Side-chain substitutions in a minibinder against a Staphylococcus pseudintermedius phage protein

A tyrosine, able both to pack with its ring and to hydrogen-bond with its hydroxyl, sits among leucines and charged residues in the largely helical site on this target, a phage protein from Staphylococcus pseudintermedius.

Target sequence: MAKVILKIDGKNKTFVKDKLNLGAIKAQAEFEKQLQTGFGALGELQNLYRKHRTILTKIEKVENKLAESDSEEEIESLYSQLDDLEETDEYKAFLKKSEELSNQVEDEQYEDDFDMHDAFADLLVKVFDHQFTVDQVFDGLEIENTLADTYAKIFAGNDAGKPKRKATTTKRQTKS

Starting binder, 64 residues: SAYVDAAVKFFLAVDRGEPDLERVAREVLAEFEREVGSPDSPEYKFLAGFLSFQMVLALRARAQ

A model of the two together, with the target as the first chain:
């Protein structure tokens, strides 16, 4: 379920899409792809992170142990482990690629904040079956904090937004 | 770089299952601001927009 409130002719009007059809799901996926492209090289950092997740996770674990340790012997051992991890070819490859992406981000960051708002308005018009226009979105949609928060609030009721009850599996096993 | 440091710290927090991703985003943005300057800067706004949507996508994935 998706729900949006627009101020139209001075009144708040609520629009509901009870069940997202394939067309709406596709429009959502296309919007999220446009966001990734609009962020350019910064959007590529997720792929870089995934490629190097193992070494980055190992480094984080050592850093977390350092933050909690009060033993000089343990601290020296943890710094030695950190040095060893940072000298690996895996980490050096990450650093090299991250430098390339950082330079690209600085070159690209100014290209189009405007297109994101247009893309979002177009998404809403598509999802809600053209019950309102792009202009009505721009005139009547209140952004409470960020565009991302507003997006999450509008789509919070769909199947993708519903929490799973995996954390309550132990309750299911108790037969009181 | 500051961008990479912020993004990696956020992605690691997502992988750890941190319950308060909004707090994590605020922390990495505060660190980024110290290196870049003003929250009015285009650099800060660009990163804040990116992290905001990454948080939404991460929370949606956790809800499945």
């Amino acid at each position: 379920m998706a729900k949006v409130i627009l101020k139209i002719d001075g009144k708040n009007k609520t629009f509901v899409k009870d069940k997202l059809n394939l067309g709406a799901i596709k429009a959502q996926a296309e919007f999220e792809k446009q966001l990734q492209t609009g962020f350019g090289a910064l959007g590529e950092l997720q792929n870089l992170y995934r490629k190097h997740r193992t070494i980055l996770t190992k480094i984080e674990k050592v850093e977390n142990k350092l933050a909690e340790s009060d033993s000089e012997e343990e601290i020296e051992s943890l710094y030695s482990q950190l040095d060893d991890l940072e000298e690996t070819d895996e980490y050096k490859a990450f650093l090299k690629k991250s430098e390339e992406l950082s330079n690209q981000v600085e070159d690209e960051q100014y290209e189009d904040d405007f297109d994101m708002h247009d893309a979002f308005a177009d998404l809403l018009v598509k999802v809600f079956d053209h019950q309102f226009t792009v202009d009505q979105v721009f005139d009547g949609l209140e952004i409470e904090n960020t565009l991302a928060d507003t997006y999450a609030k509008i789509f919070a009721g769909n199947d993708a937004g519903k929490p799973k009850r995996k954390a309550t599996t132990t309750k299911r096993q108790t037969k009181s | 770089s500051a961008y990479v440091d912020a993004a990696v710290k956020f992605f690691l927090a997502v992988d750890r299952g941190e319950p308060d991703l909004e707090r994590v985003a605020r922390e990495v943005l505060a660190e980024f601001e110290r290196e870049v300057g003003s929250p009015d800067s285009p650099e800060y706004k660009f990163l804040a927009g990116f992290l905001s949507f990454q948080m939404v996508l991460a929370l949606r994935a956790r809800a499945q």

That tyrosine is target Y49. Binder helix 1 lies against it, while helix 3 meets target F31, L35, F39 and their neighbours. All structures and binding outcomes here are computed, not measured. Each variant is made from, and compared with, the working design, meaning the best so far.

Is V8L+F11L+R16H+F50M predicted to bind more tightly or more loosely than the starting design?

Result: More loosely. In helix 1, H16 loses the salt bridge to target E60, and L8 trades target L56 and F94 for L45 and Y49. Binder L11 leaves target Y49, and M50 in helix 3 leaves target L42. The pose also shifts, so no single cause stands out.

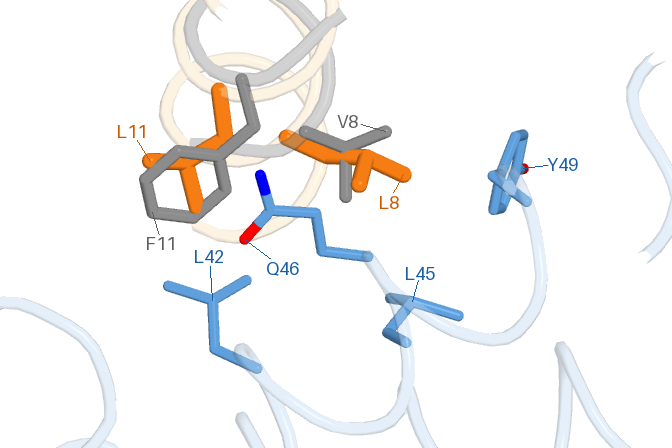
V8L+F11L near target L42, L45, Q46 and Y49, with the old binder laid onto the new pose, old side chains gray, new ones orange and target residues blue. Here and below, any dashes link polar atoms that lie close in one sampled model; the text goes by what most predictions agree on, which may be fewer bonds.

What consequence does F46L+F53W have for binding?

Result: Predicted binding becomes stronger, and this is now the working design. In helix 3, W53 keeps the phenylalanine's contacts with target F31, L35, M116, L147, A148 and Y151 and adds F39. Binder L46 holds target F39 and L42 but releases V105 and Q109. The larger indole plausibly fills its hydrophobic pocket better, although neither substitution is tested alone.

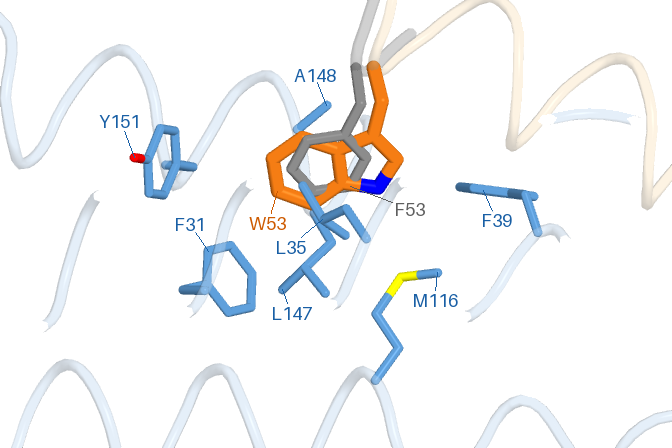
F53W among target F31, L35, F39, M116 and Y151.

What would you expect A7V+L47I+G49N+L57F to do to binding strength?

Result: Probably strengthen it, and all four substitutions are carried forward. Binder V7 stays on target L45, while I47 and N49 turn glancing contacts into packing on target L42 and F39, respectively. Binder F57 reaches target L35 as well as E32. Fuller packing along helix 3 may explain the gain.

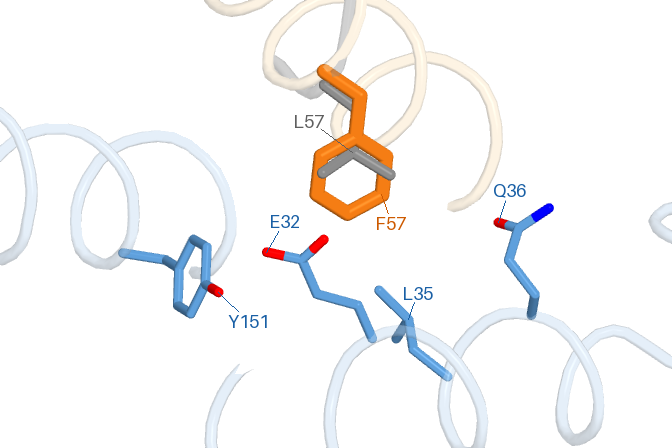
L57F beside target E32, L35, Q36 and Y151.

Does V7W+F11Y+L12N+F57K retain, exceed or fall short of the working design's binding?

Result: It is predicted to fall far short. Binder L12 packs against target Y49, L56, T57 and E60, whereas N12 finds no lasting partner. Binder K57 replaces ring packing with a positive charge near target R50, which probably repels it. Binder W7 adds target Q46, but Y11 loses it.

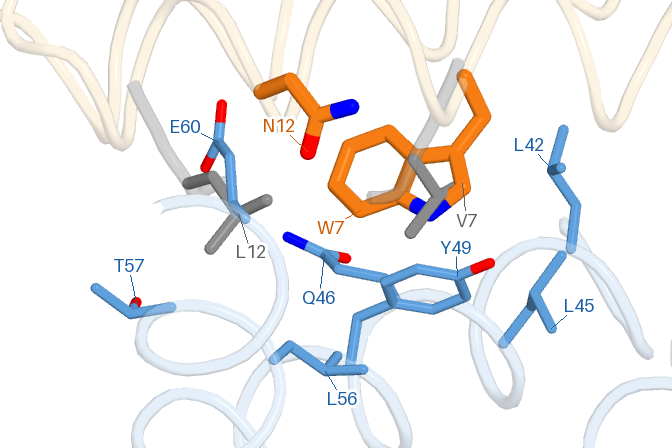
L12N+V7W near target L45, Q46, Y49, L56, T57 and E60.

Does Y3W+F50V bind more tightly or more loosely than the working design?

Result: Far more loosely, by prediction. Binder W3 gains target L45, L101 and a hydrogen bond to S102, but V50 gives up target F39 and Q46. Binder L46 and I47 also come off target L42, suggesting that the ring at position 50 supports the packing around it.

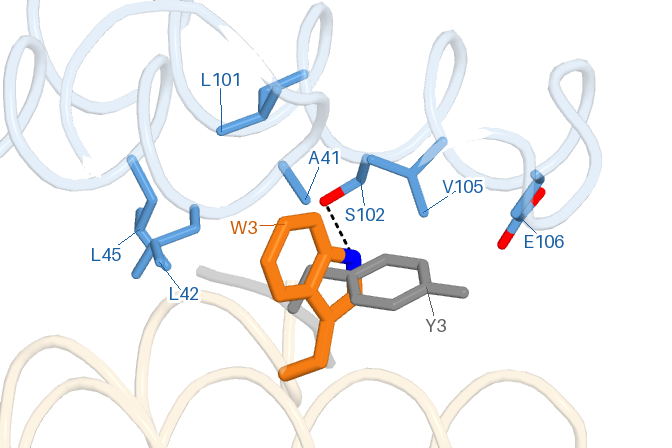
Y3W near target L42, L45, L101, S102 and V105.

What consequence does S1N+N49S have for binding?

Result: Essentially none is predicted, and the working design stays. At the binder's N-terminus, asparagine hydrogen-bonds to target S102 as serine does, and binder S49 still rests on target F39. These small polar residues appear interchangeable here.

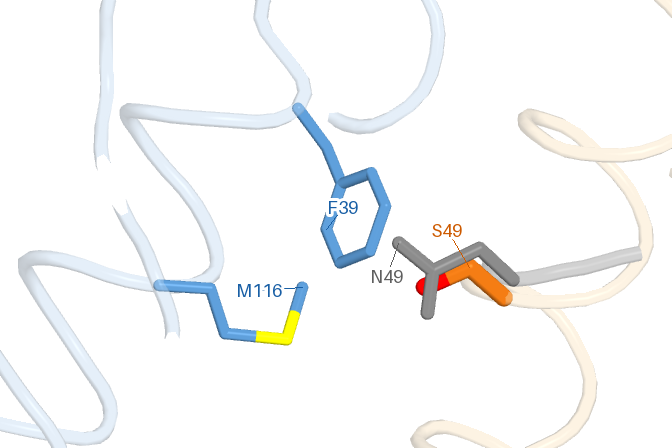
N49S beside target F39 and M116.

What, if anything, should Q54Y+F57Y do to binding strength?

Result: Probably weaken it. The amide of Q54 in helix 3 hydrogen-bonds to target Q36 and Q46, while tyrosine only grazes the latter. Binder Y57 keeps target E32 but loses L35. Either loss could matter.

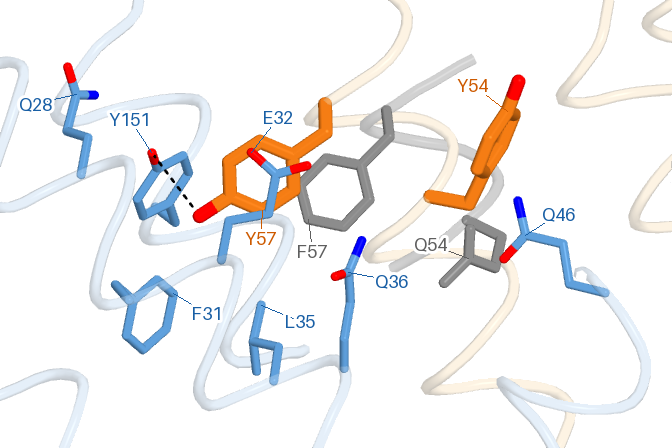
F57Y+Q54Y near target E32, L35, Q36 and Q46.

Does L46N+F50A match, exceed or fall short of the working design?

Result: Its computed binding falls far short. Both original side chains cover target F39 and L42, and neither replacement does. Asparagine is probably too polar and alanine too short for this greasy patch. Binder I47 loses target L42 as well.

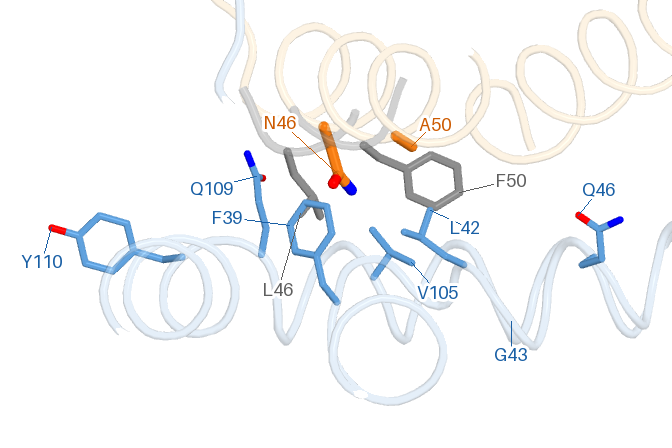
F50A+L46N near target F39, L42, Q46 and Q109.

Is binding tighter or looser with V4I+F11I?

Result: Looser, as modelled. In helix 1, I4 keeps target S98 but exchanges hydrophobic L45 for polar S102. Binder I11 still meets target Q46 and Y49, yet the backbone at binder positions 11 and 12 no longer hydrogen-bonds to that tyrosine. The helix may sit less snugly.

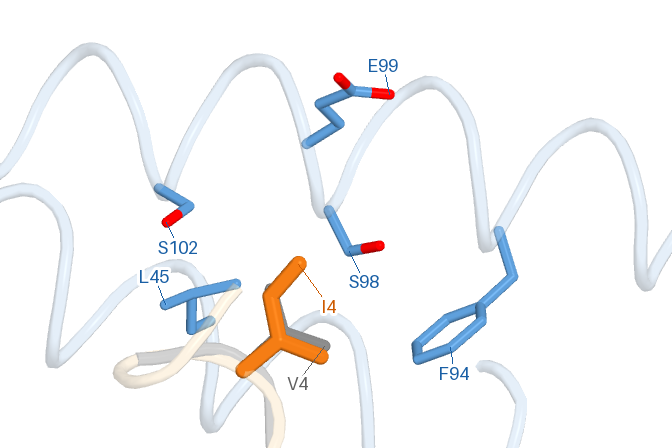
V4I near target L45, F94, S98 and S102.

How does F11E+L12R+A48S+Q54A affect binding?

Result: Predicted binding is about unchanged, and the variant is not kept. Binder E11 gains a hydrogen bond to target Q46 and a salt bridge with R50, and binder R12 bonds to the backbone of target L56. These gains may offset the lost backbone bonds to target Y49 and the hydrogen bonds of binder Q54. Binder position 48 makes no stable contact either way.

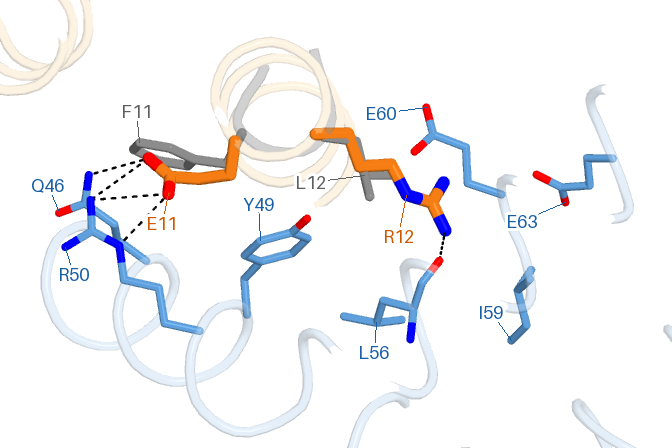
L12R+F11E near target Q46, Y49, R50, L56 and E60.

What would you expect V8G+N49M to do to binding?

Result: Probably weaken it. Binder M49 adds target M116 to F39, but binder F11 loses target Q46, and the backbone bonding to target Y49 moves from binder positions 11 and 12 to 4. Binder V8 only brushes the target, so glycine may act by loosening helix 1.

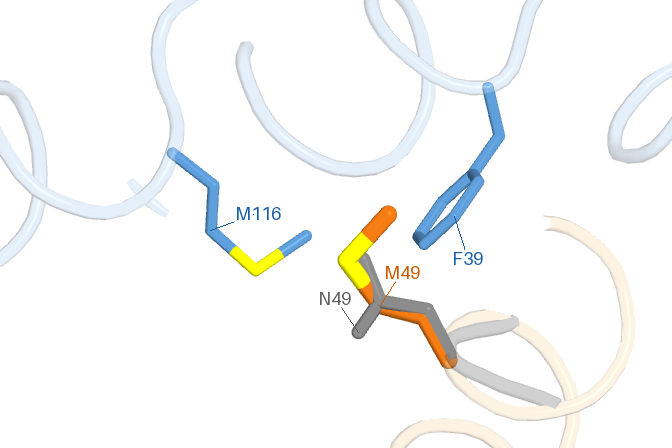
N49M beside target F39 and M116.

Does Y3H+F11I retain, exceed or fall short of the working design's binding?

Result: It falls short in the prediction. Binder H3 keeps the tyrosine's contacts with target L42 and V105. With I11, the backbone bonds to target Y49 again disappear, and binder L12 leaves target L56, which tentatively places the cost at that end of helix 1.

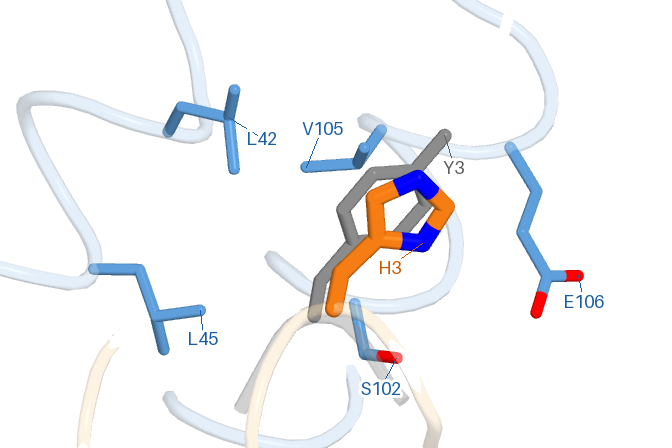
Y3H near target L42, L45, S102 and V105.

Does V8A+F11A+L46F+Q54E bind more tightly or more loosely?

Result: More loosely, according to the model. Binder A11 scarcely reaches target Q46 and Y49, and binder L12 loses that tyrosine, although A8 now packs against it. Binder E54 bonds to target Q46 but not Q36. The contact that binder F46 adds with target Y110 apparently does not compensate.

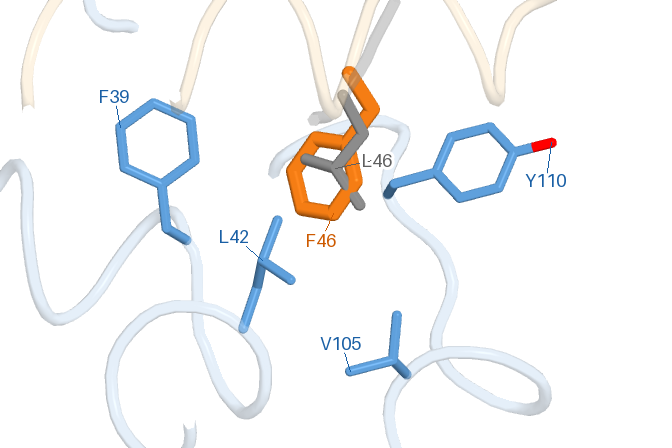
L46F near target F39, L42, V105 and Y110.

What consequence does F11E+L12R+K45Q+Q54P have for binding?

Result: Predicted binding becomes weaker. Binder E11 and R12 repeat the contacts they make in the earlier, neutral variant, and position 45 has no settled target partner. Suspicion falls on P54, which drops glutamine's hydrogen bonds as alanine does but can also distort helix 3. The two variants differ at binder positions 45 and 48 too, so this remains an inference.

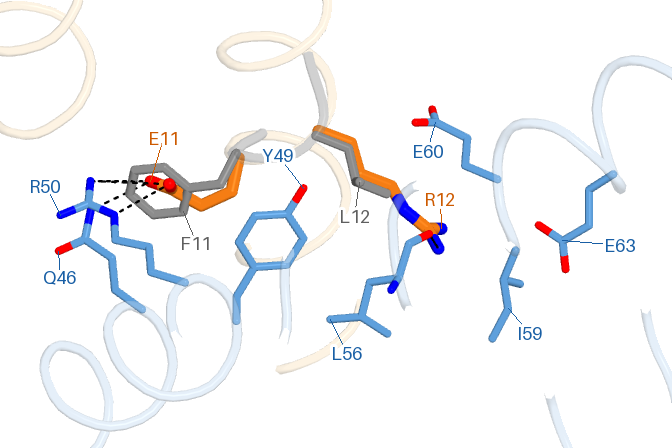
L12R+F11E beside target Q46, Y49, R50, L56 and E60.

What is L46M+W53L likely to do to binding strength?

Result: Probably weaken it greatly. Binder M46 preserves packing on target F39 and L42. Binder L53, however, keeps only target L35, A148 and Y151, losing F31, F39, M116, F120 and L147. An underfilled pocket is the likeliest explanation.

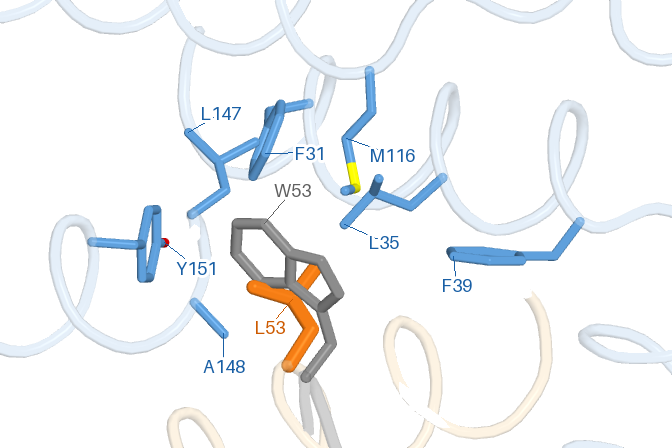
W53L among target F31, L35, F39, M116 and Y151.

Does L46N+W53F+M55L+F57L match, exceed or fall short of the working design?

Result: Its predicted binding falls short. Binder N46 merely skims target F39 and L42, binder F53 loses target F39 and F120, and binder L57 loses target L35. Position 55 has no steady contact before or after. Thinner packing along helix 3 seems responsible.

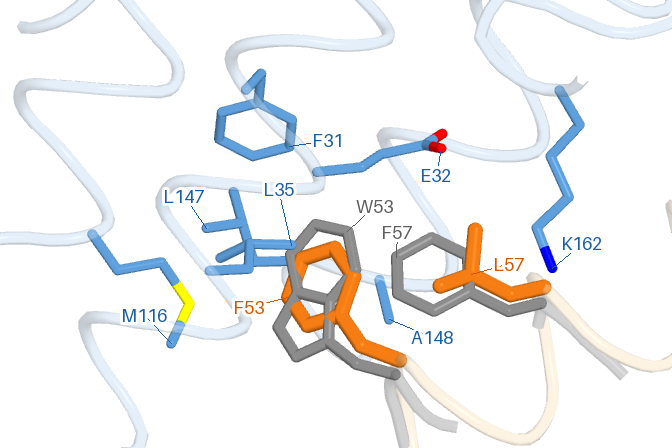
W53F+F57L near target F31, E32, L35, M116 and L147.

Is binding tighter or looser with F11I+F57H?

Result: It is predicted to be far looser. Binder I11 again comes with lost backbone bonds to target Y49, and binder H57 keeps target E32 but not L35. The drop exceeds those of the other F11I variants, hinting that a smaller, more polar ring suits position 57 poorly.

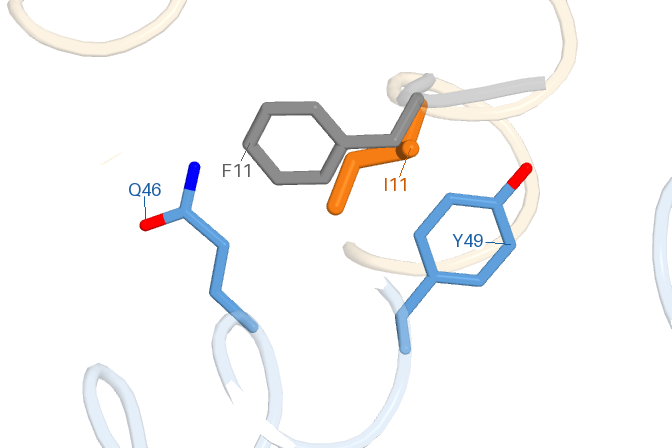
F11I beside target Q46 and Y49.

The best design overall carries A7V+F46L+L47I+G49N+F53W+L57F and is predicted to bind far better than the start, with a confidently modelled interface.

Final sequence: SAYVDAVVKFFLAVDRGEPDLERVAREVLAEFEREVGSPDSPEYKLIANFLSWQMVFALRARAQ

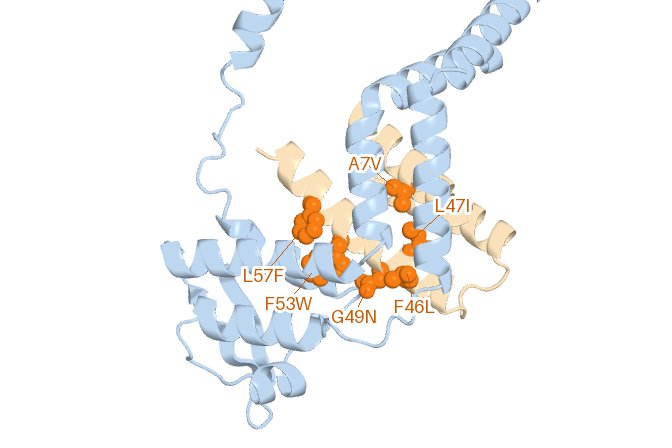
The whole final complex, with the target pale blue, the binder pale orange and side chains that differ from the start as orange spheres.

The predictions favor a well-filled hydrophobic face on binder helix 3. That means tryptophan at 53 for the pocket around target F31, M116 and Y151, phenylalanine at 50 and a nonpolar residue such as leucine at 46 for target F39 and L42, and phenylalanine at 57 to reach target L35.

On helix 1, they favor valines at 4 and 7 against target L45, with binder F11 and L12 around target Y49, although glutamate and arginine are tolerated there in one combination. The best design also keeps salt bridges from binder D15, R16 and R60 to target R53, E60 and E32, respectively, and hydrogen bonds from binder Q54.

Because substitutions always come in groups, single-position lessons are provisional. The predictions lean against smaller side chains at binder 50 and 53, asparagine at 12 or 46, polar or positive residues at 57, aliphatic residues at 11, and helix-disrupting glycine at 8 or proline at 54.